User: The target is a peptidoglycan binding-like domain-containing protein from Actinomadura.

Target sequence: MANVIQAIRVLPFPGRLLTQPPLMRGDDVRIWQVQMLKRGWRIKVDGAYGPRSENVCREFQREKHLTVDGIVGPHTWKASFEAPIT

Starting nanobody, numbered sequentially along the chain: QVQLVESGGGLVQAGGSLRLSCGASGTTSNIAERGWYRQASGKQRELVASIFSTGYRLYADSVKGRFTISRDNAKNTVYLQMNSLKPEDTAVYYCKAGKFRGIRVRDYWGQGTQVTVSS

A model of the two together, with the target as the first chain:
Amino acid sequence: MANVIQAIRVLPFPGRLLTQPPLMRGDDVRIWQVQMLKRGWRIKVDGAYGPRSENVCREFQREKHLTVDGIVGPHTWKASFEAPIT
Amino acid sequence: QVQLVESGGGLVQAGGSLRLSCGASGTTSNIAERGWYRQASGKQRELVASIFSTGYRLYADSVKGRFTISRDNAKNTVYLQMNSLKPEDTAVYYCKAGKFRGIRVRDYWGQGTQVTVSS
Repeated sequence: MANVIQAIRVLPFPGRLLTQPPLMRGDDVRIWQVQMLKRGWRIKVDGAYGPRSENVCREFQREKHLTVDGIVGPHTWKASFEAPIT
Repeated sequence: QVQLVESGGGLVQAGGSLRLSCGASGTTSNIAERGWYRQASGKQRELVASIFSTGYRLYADSVKGRFTISRDNAKNTVYLQMNSLKPEDTAVYYCKAGKFRGIRVRDYWGQGTQVTVSS
């Protein structure tokens, strides 16, 4: 397993839920999108949490047996960086 | 199907520079990510740099400021410019392409090119 450098082991939760609407933008969204893409989910790394990001979040949550609400909160954030990549 | 071929590896003195190239052929539409990874003898493969379809670039901390990833879409080629090389940069360097396929991304890997940095 490669050492992933920037989108790193356990990054602290950024202090805001990622959800839509309204469209949320930022480096925290971008970093999460990078991680989902490296996990093999179809997502663009554009720093904007839109309907496609929400759909990926729901699929990820289902895969990891989390609450499937399409919201990246502390538990989903932690799982994004800690759970095994399959 | 995507085929990737790395080139540009070799022997170089510490402090020197090298430019790696990764040419892509086959069905090269819908590329999500192009990147470089490296594997030193006895170590795990690690990310060096990525460039995403949106143009965002990501670097490992150990290479920031010394390495630059770039791409030439007309030639389906990505480059890794490696400056201020150190012996610890010695590794086999692999290029990767991640391609969108349905709701997933599939990774393709090159065969690797050896980079050896002597002191």

Model: All structures and effects discussed here are model-based predictions, untested by experiment.

User: Is T54F with R104S likely to make the binder stickier toward the target?

Model: No, likely far less sticky. Binder Thr54 hydrogen-bonds to the backbone of target Val45, while binder Arg104 forms a salt bridge with target Glu63 and hydrogen-bonds to the backbones of Arg39 and Gly40. Phenylalanine lacks the hydroxyl, and serine the charge and reach. The mutant has no reliable pose, so the starting sequence remains the working design.

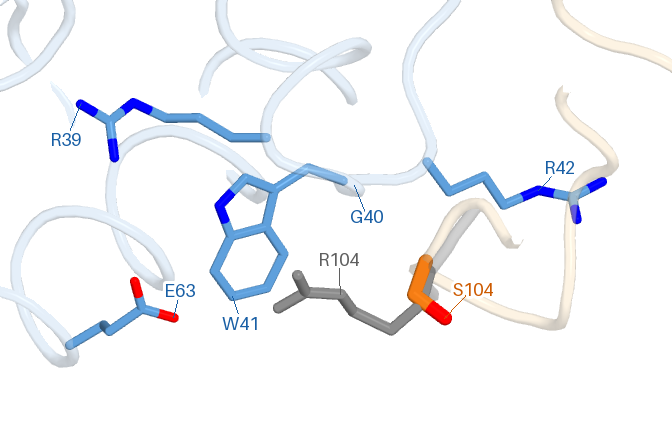
R104S overlaid on the earlier pose, with the old side chain gray, the new one orange, and target Arg39, Gly40, Trp41 and Glu63 blue. The close-ups each come from a single predicted structure, whose polar contacts are dashed; some don't hold up in repeat predictions, and the text doesn't count them.

User: What's F52Y with R101F likely to do to binding?

Model: Likely diminish it. Tyr52 keeps phenylalanine's contacts with target Val34, Leu37 and Val45, and position 101 loses only a glancing touch on target Arg42. However, binder Glu33 and Tyr37 lose their bonds to target Lys38. The added hydroxyl may suit the hydrophobic patch poorly, though either mutation could be responsible.

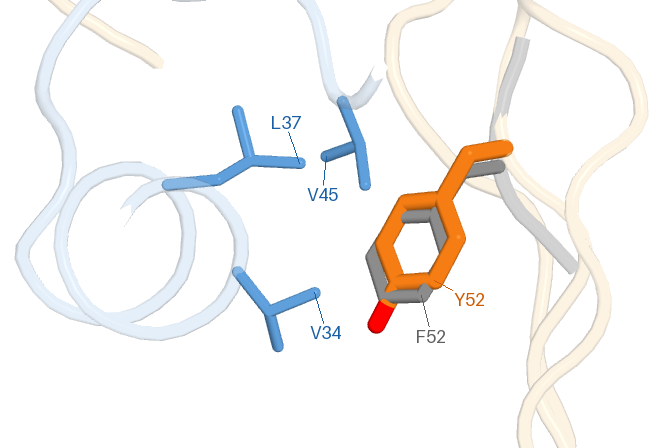
F52Y beside target Val34, Leu37 and Val45.

User: Answer with up, down, or flat: how does Y56I with V105I affect binding?

Model: Down, as modelled. Binder Tyr56 lies against target Arg30, Val34 and Val45, whereas the smaller Ile56 reaches only Val45. Ile105 preserves the backbone bond to target Gly40. The binder shifts and gains some packing through its Leu58 and Ile103, but its Glu33 and Tyr37 again release target Lys38.

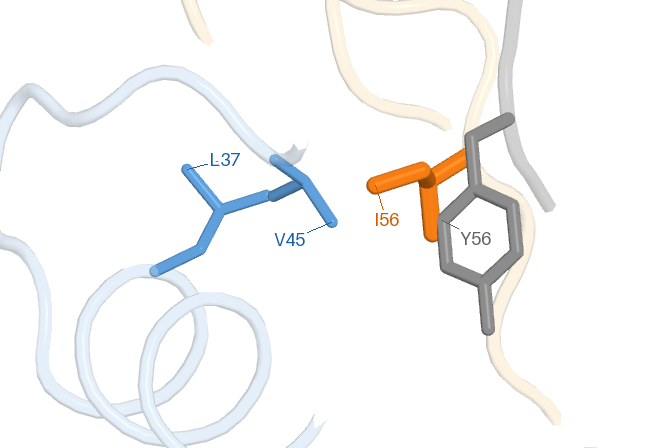
Y56I beside target Leu37 and Val45, with the old binder overlaid on the new pose.

User: Does A32M with V105M give better affinity than the working design has?

Model: No, much poorer predicted affinity. Binder Ala32 grazes target Leu37, and binder Val105 sits against target Gly40. Long methionines may not fit so near the target, and no dependable complex emerges.

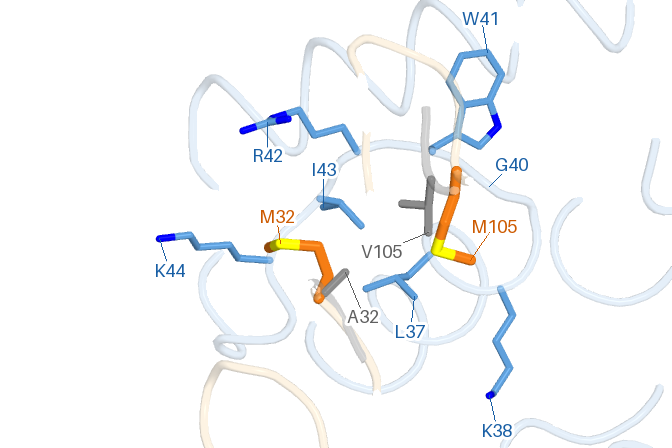
V105M and A32M on the earlier pose, near target Leu37, Lys38 and Gly40.

User: True or false: the F100W, R104Q mutant binds less tightly than the working design.

Model: True, it is predicted to bind far less tightly. Binder Phe100 rests on target Arg42 and Ile43, where tryptophan may be too bulky, and neutral glutamine cannot replace the salt bridge to target Glu63. The mutant's placement is uncertain.

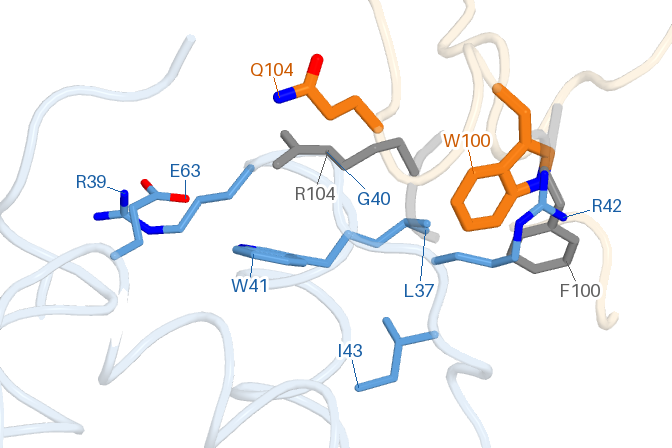
R104Q and F100W near target Trp41, Arg42, Ile43 and Glu63.

User: Up, down, or flat: binding after T54S and R106P?

Model: Sharply down in the prediction, with no settled pose. Serine keeps the hydroxyl of binder Thr54 but drops a methyl group, perhaps loosening its fit against target Val45 and Asp46. Binder Arg106 has no consistent target contact, but proline there could distort CDR3.

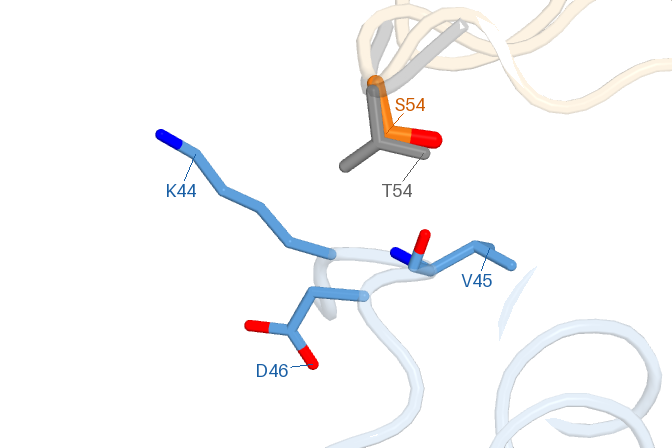
T54S on the earlier pose, beside target Lys44, Val45 and Asp46.

User: Is F100Y with I103P likely to make the binder stickier?

Model: Yes, likely stickier. Tyr100 still leans on target Arg42 and now hydrogen-bonds to the backbone of target Ile43, where phenylalanine only packed. Pro103 retains the backbone bond to target Arg42 and may stiffen the loop. Either could help, and both pass into the working design.

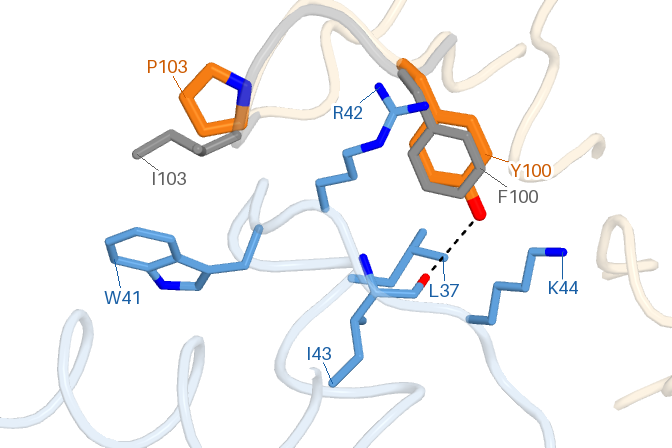
F100Y and I103P near target Trp41, Arg42 and Ile43.

User: What's F52N with Y56A likely to do to binding?

Model: Likely diminish it greatly. The binder's two aromatic rings together cover target Val34, Leu37 and Val45. Polar asparagine and tiny alanine would probably leave that hydrophobic surface exposed, and the mutant does not dock convincingly.

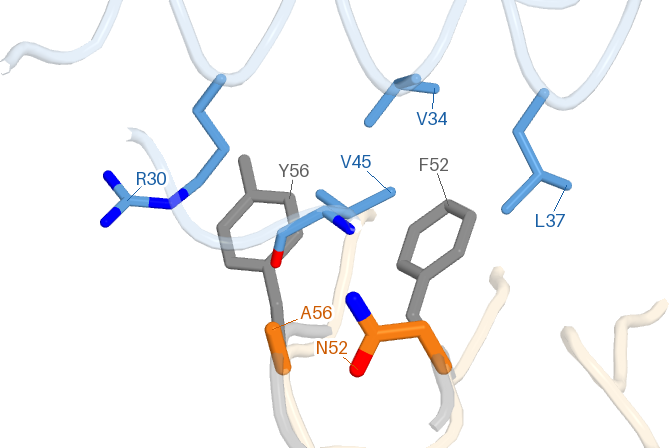
Y56A and F52N on the earlier pose, near target Arg30, Val34, Leu37 and Val45.

User: Answer with up, down, or flat: how does T54L with P103D affect binding?

Model: Far down, as computed, with no clear binding mode. Leucine cannot supply threonine's hydrogen bond to target Val45. Binder Pro103 holds target Arg42 through its backbone, so aspartate's charge need not help, and the loop may become floppier.

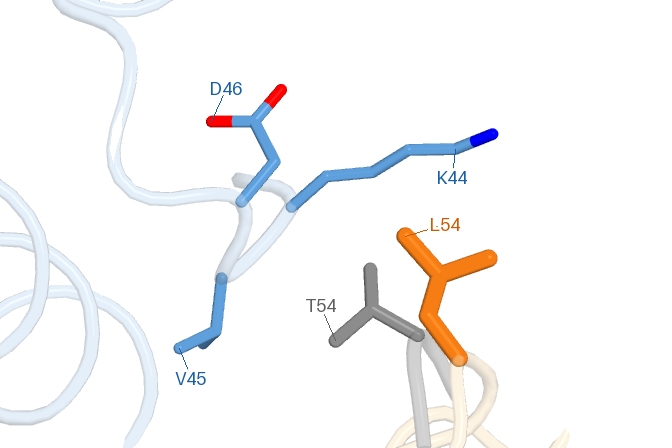
T54L on the earlier pose, beside target Lys44, Val45 and Asp46.

User: Does Y100D with P103Y improve on the working design's affinity?

Model: No, expected affinity is much poorer. Aspartate removes the ring lying against target Arg42, while tyrosine replaces the binder's compact proline with something bulky and less constrained. Without a trustworthy pose, either explanation is tentative.

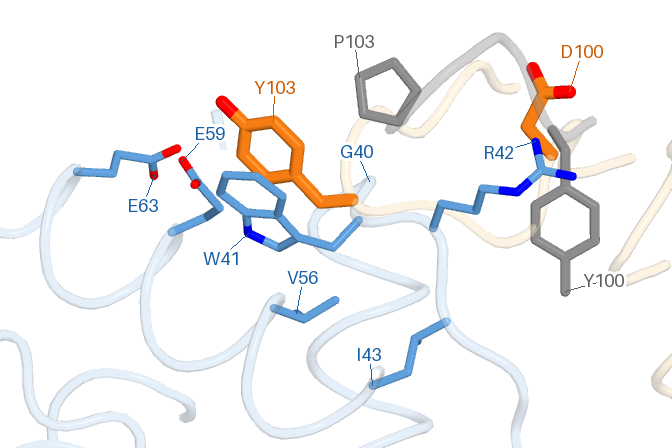
P103Y and Y100D on the earlier pose, near target Trp41, Arg42 and Ile43.

User: True or false: the L58V, G102A mutant binds less tightly than the working design.

Model: True, modelled binding is far weaker, and the pose is unresolved. Binder Leu58 only brushes target Ile8, Ile31 and Val34. Binder Gly102 bonds to target Arg42 through its backbone, possibly in a conformation that alanine adopts less easily.

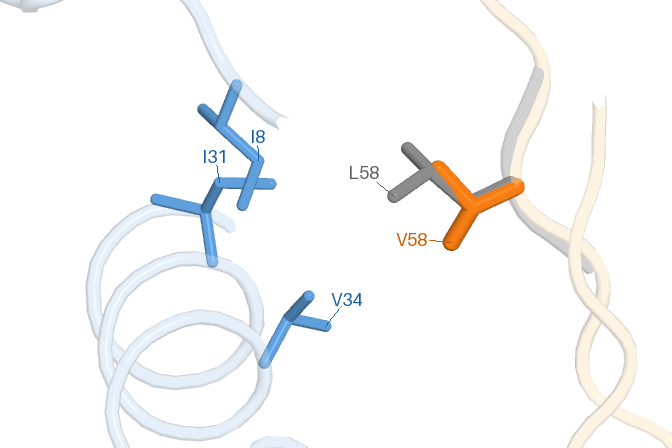
L58V on the earlier pose, near target Ile8, Ile31 and Val34.

User: Up, down, or flat: binding after T54K and R104Y?

Model: Predicted to go steeply down. Lysine replaces the threonine bonded to target Val45 and could be repelled by nearby Lys44 on the target. Tyrosine cannot form arginine's salt bridge to target Glu63. No credible arrangement results.

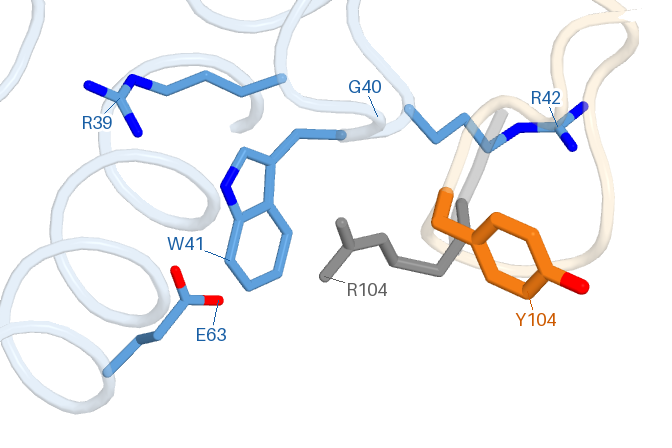
R104Y on the earlier pose, near target Arg39, Gly40, Trp41 and Glu63.

User: Is R101Y with P103N likely to make the binder stickier?

Model: No, likely about unchanged. Tyr101 skims target Arg42 as arginine does, and Asn103 keeps the backbone bond to it, suggesting that proline is not essential. Binder Gln44 gains a contact with target Ile5, without evident benefit. The working design keeps Arg101 and Pro103.

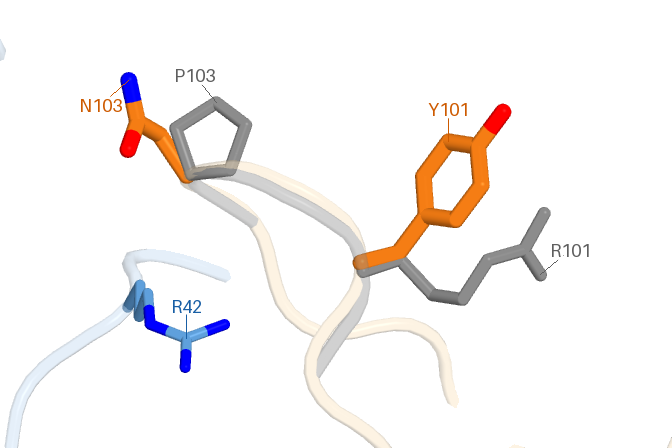
P103N and R101Y beside target Arg42.

User: What's T54V with R104Y likely to do to binding?

Model: Likely diminish it severely. Valine has threonine's shape but no hydroxyl for target Val45, and tyrosine again forfeits the charge pairing with target Glu63. The mutant cannot be placed reliably, and the two effects cannot be separated.

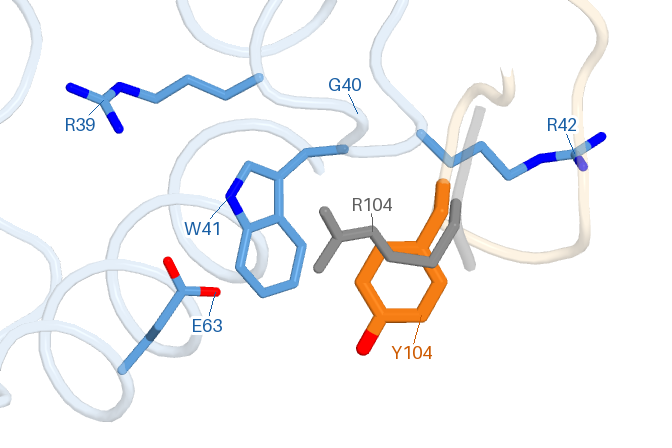
R104Y on the earlier pose, beside target Gly40, Trp41 and Glu63.

User: Answer with up, down, or flat: how does S50G with F52I affect binding?

Model: Down by a large predicted margin, with no well-defined complex. Glycine removes the hydroxyl that bonds to target Lys38. Isoleucine is hydrophobic, but may not span target Val34, Leu37 and Val45 as the flat phenyl ring does.

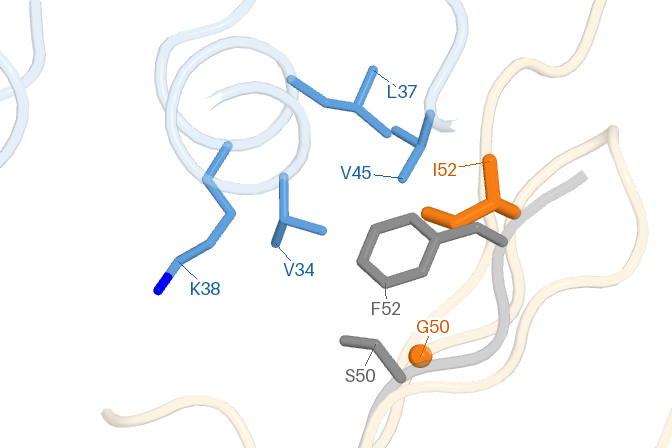
F52I and S50G near target Val34, Leu37, Lys38 and Val45.

User: Does S53D with D107N give better affinity than the working design has?

Model: Yes, better predicted affinity. Binder Ser53 has no stable target partner, whereas Asp53 forms a salt bridge with target Lys44, which binder Thr54 now also touches. Binder Glu33 loses its packing against target Leu37, and binder Tyr100 its bond to target Ile43. Position 107 makes no lasting contact in either form, so the salt bridge is a plausible explanation, though it is not isolated. Both mutations join the working design.

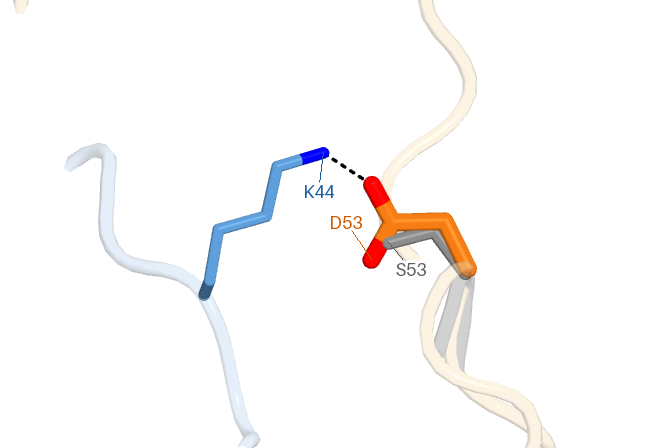
S53D beside target Lys44.

User: True or false: the D53N, V105T mutant binds less tightly than the working design.

Model: True, computed binding is much weaker, with no dependable pose. Asparagine gives up the salt bridge to target Lys44, but earlier designs dock without it. Threonine may also matter, putting a polar group where binder Val105 now nestles against target Leu37 and Gly40.

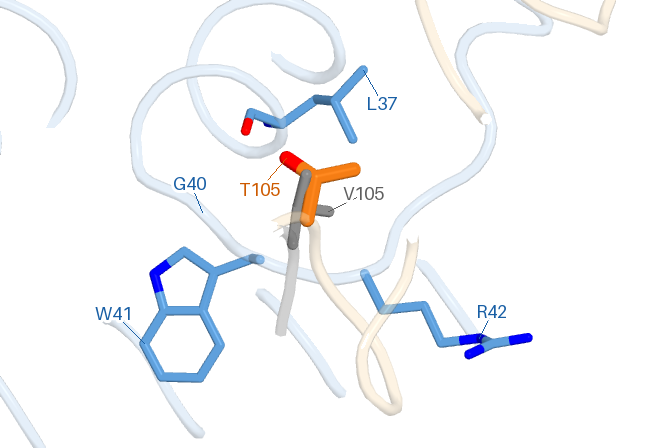
V105T on the earlier pose, near target Leu37 and Gly40.

User: Up, down, or flat: binding after F52W and V105F?

Model: Expected to go far down. Binder Phe52 and Val105 both touch target Leu37, and enlarging them together may overcrowd that surface. How the mutant would sit is unclear.

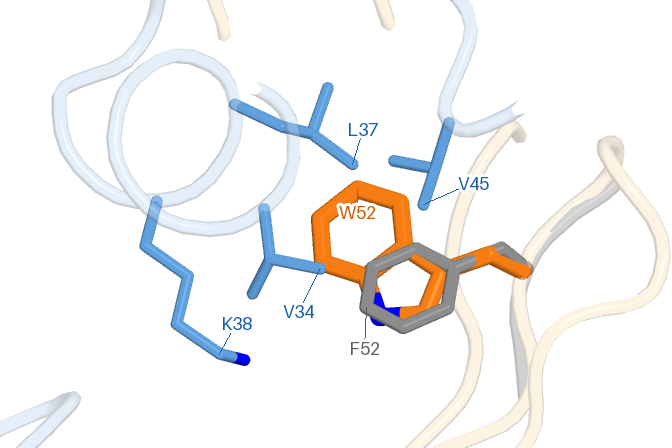
F52W on the earlier pose, near target Val34, Leu37, Lys38 and Val45.

User: Is L58F with Y100D likely to make the binder stickier?

Model: No, likely much less sticky, and no convincing pose appears. Phenylalanine adds bulk where binder Leu58 lightly meets target Val34 and Lys38. Aspartate again takes the ring away from target Arg42, and its opposite charge does not rescue the mutant.

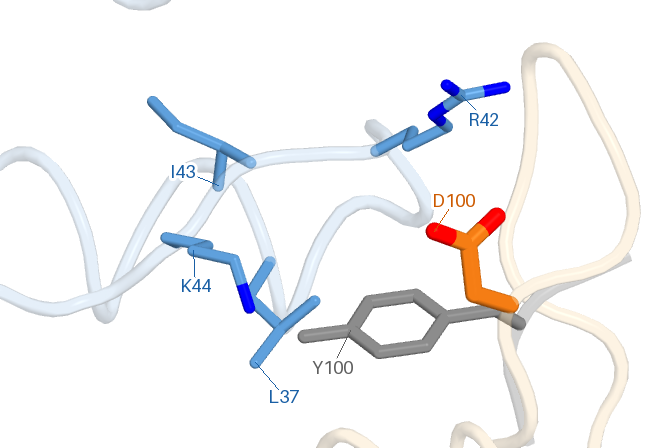
Y100D near target Leu37, Arg42, Ile43 and Lys44.

User: Which design comes out best, and what does this target want from a binder?

Model: The working design carrying S53D, F100Y, I103P and D107N, which is predicted to bind far better than the start, with a confidently modelled interface.

Final sequence: QVQLVESGGGLVQAGGSLRLSCGASGTTSNIAERGWYRQASGKQRELVASIFDTGYRLYADSVKGRFTISRDNAKNTVYLQMNSLKPEDTAVYYCKAGKYRGPRVRNYWGQGTQVTVSS

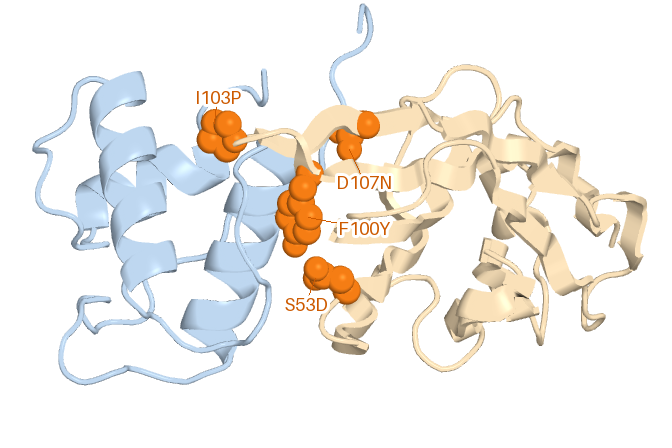
The whole final complex, with the target pale blue, the binder pale orange, and side chains that differ from the start as orange spheres.

The predictions favor aromatic cover for target Val34, Leu37 and Val45, supplied by binder Phe52 and Tyr56. Around that patch, they favor complementary charges and hydrogen bonds: binder Glu33, Tyr37 and Ser50 for target Lys38, binder Asp53 for target Lys44, and the small, hydroxyl-bearing Thr54 for the backbone of target Val45.

In the binder's CDR3, they favor a ring at 100 against target Arg42, a long, positive Arg104 reaching target Glu63, and a compact, hydrophobic Val105. The backbones of binder Gly102, Pro103 and Val105 hold target Arg42 and Gly40, with some side-chain freedom at binder positions 101 and 103.

They argue against resizing binder Phe52 or Val105, replacing its Thr54 or Arg104, or removing the rings at 56 and 100. Every mutant carries two mutations, so these preferences for single positions remain inferences.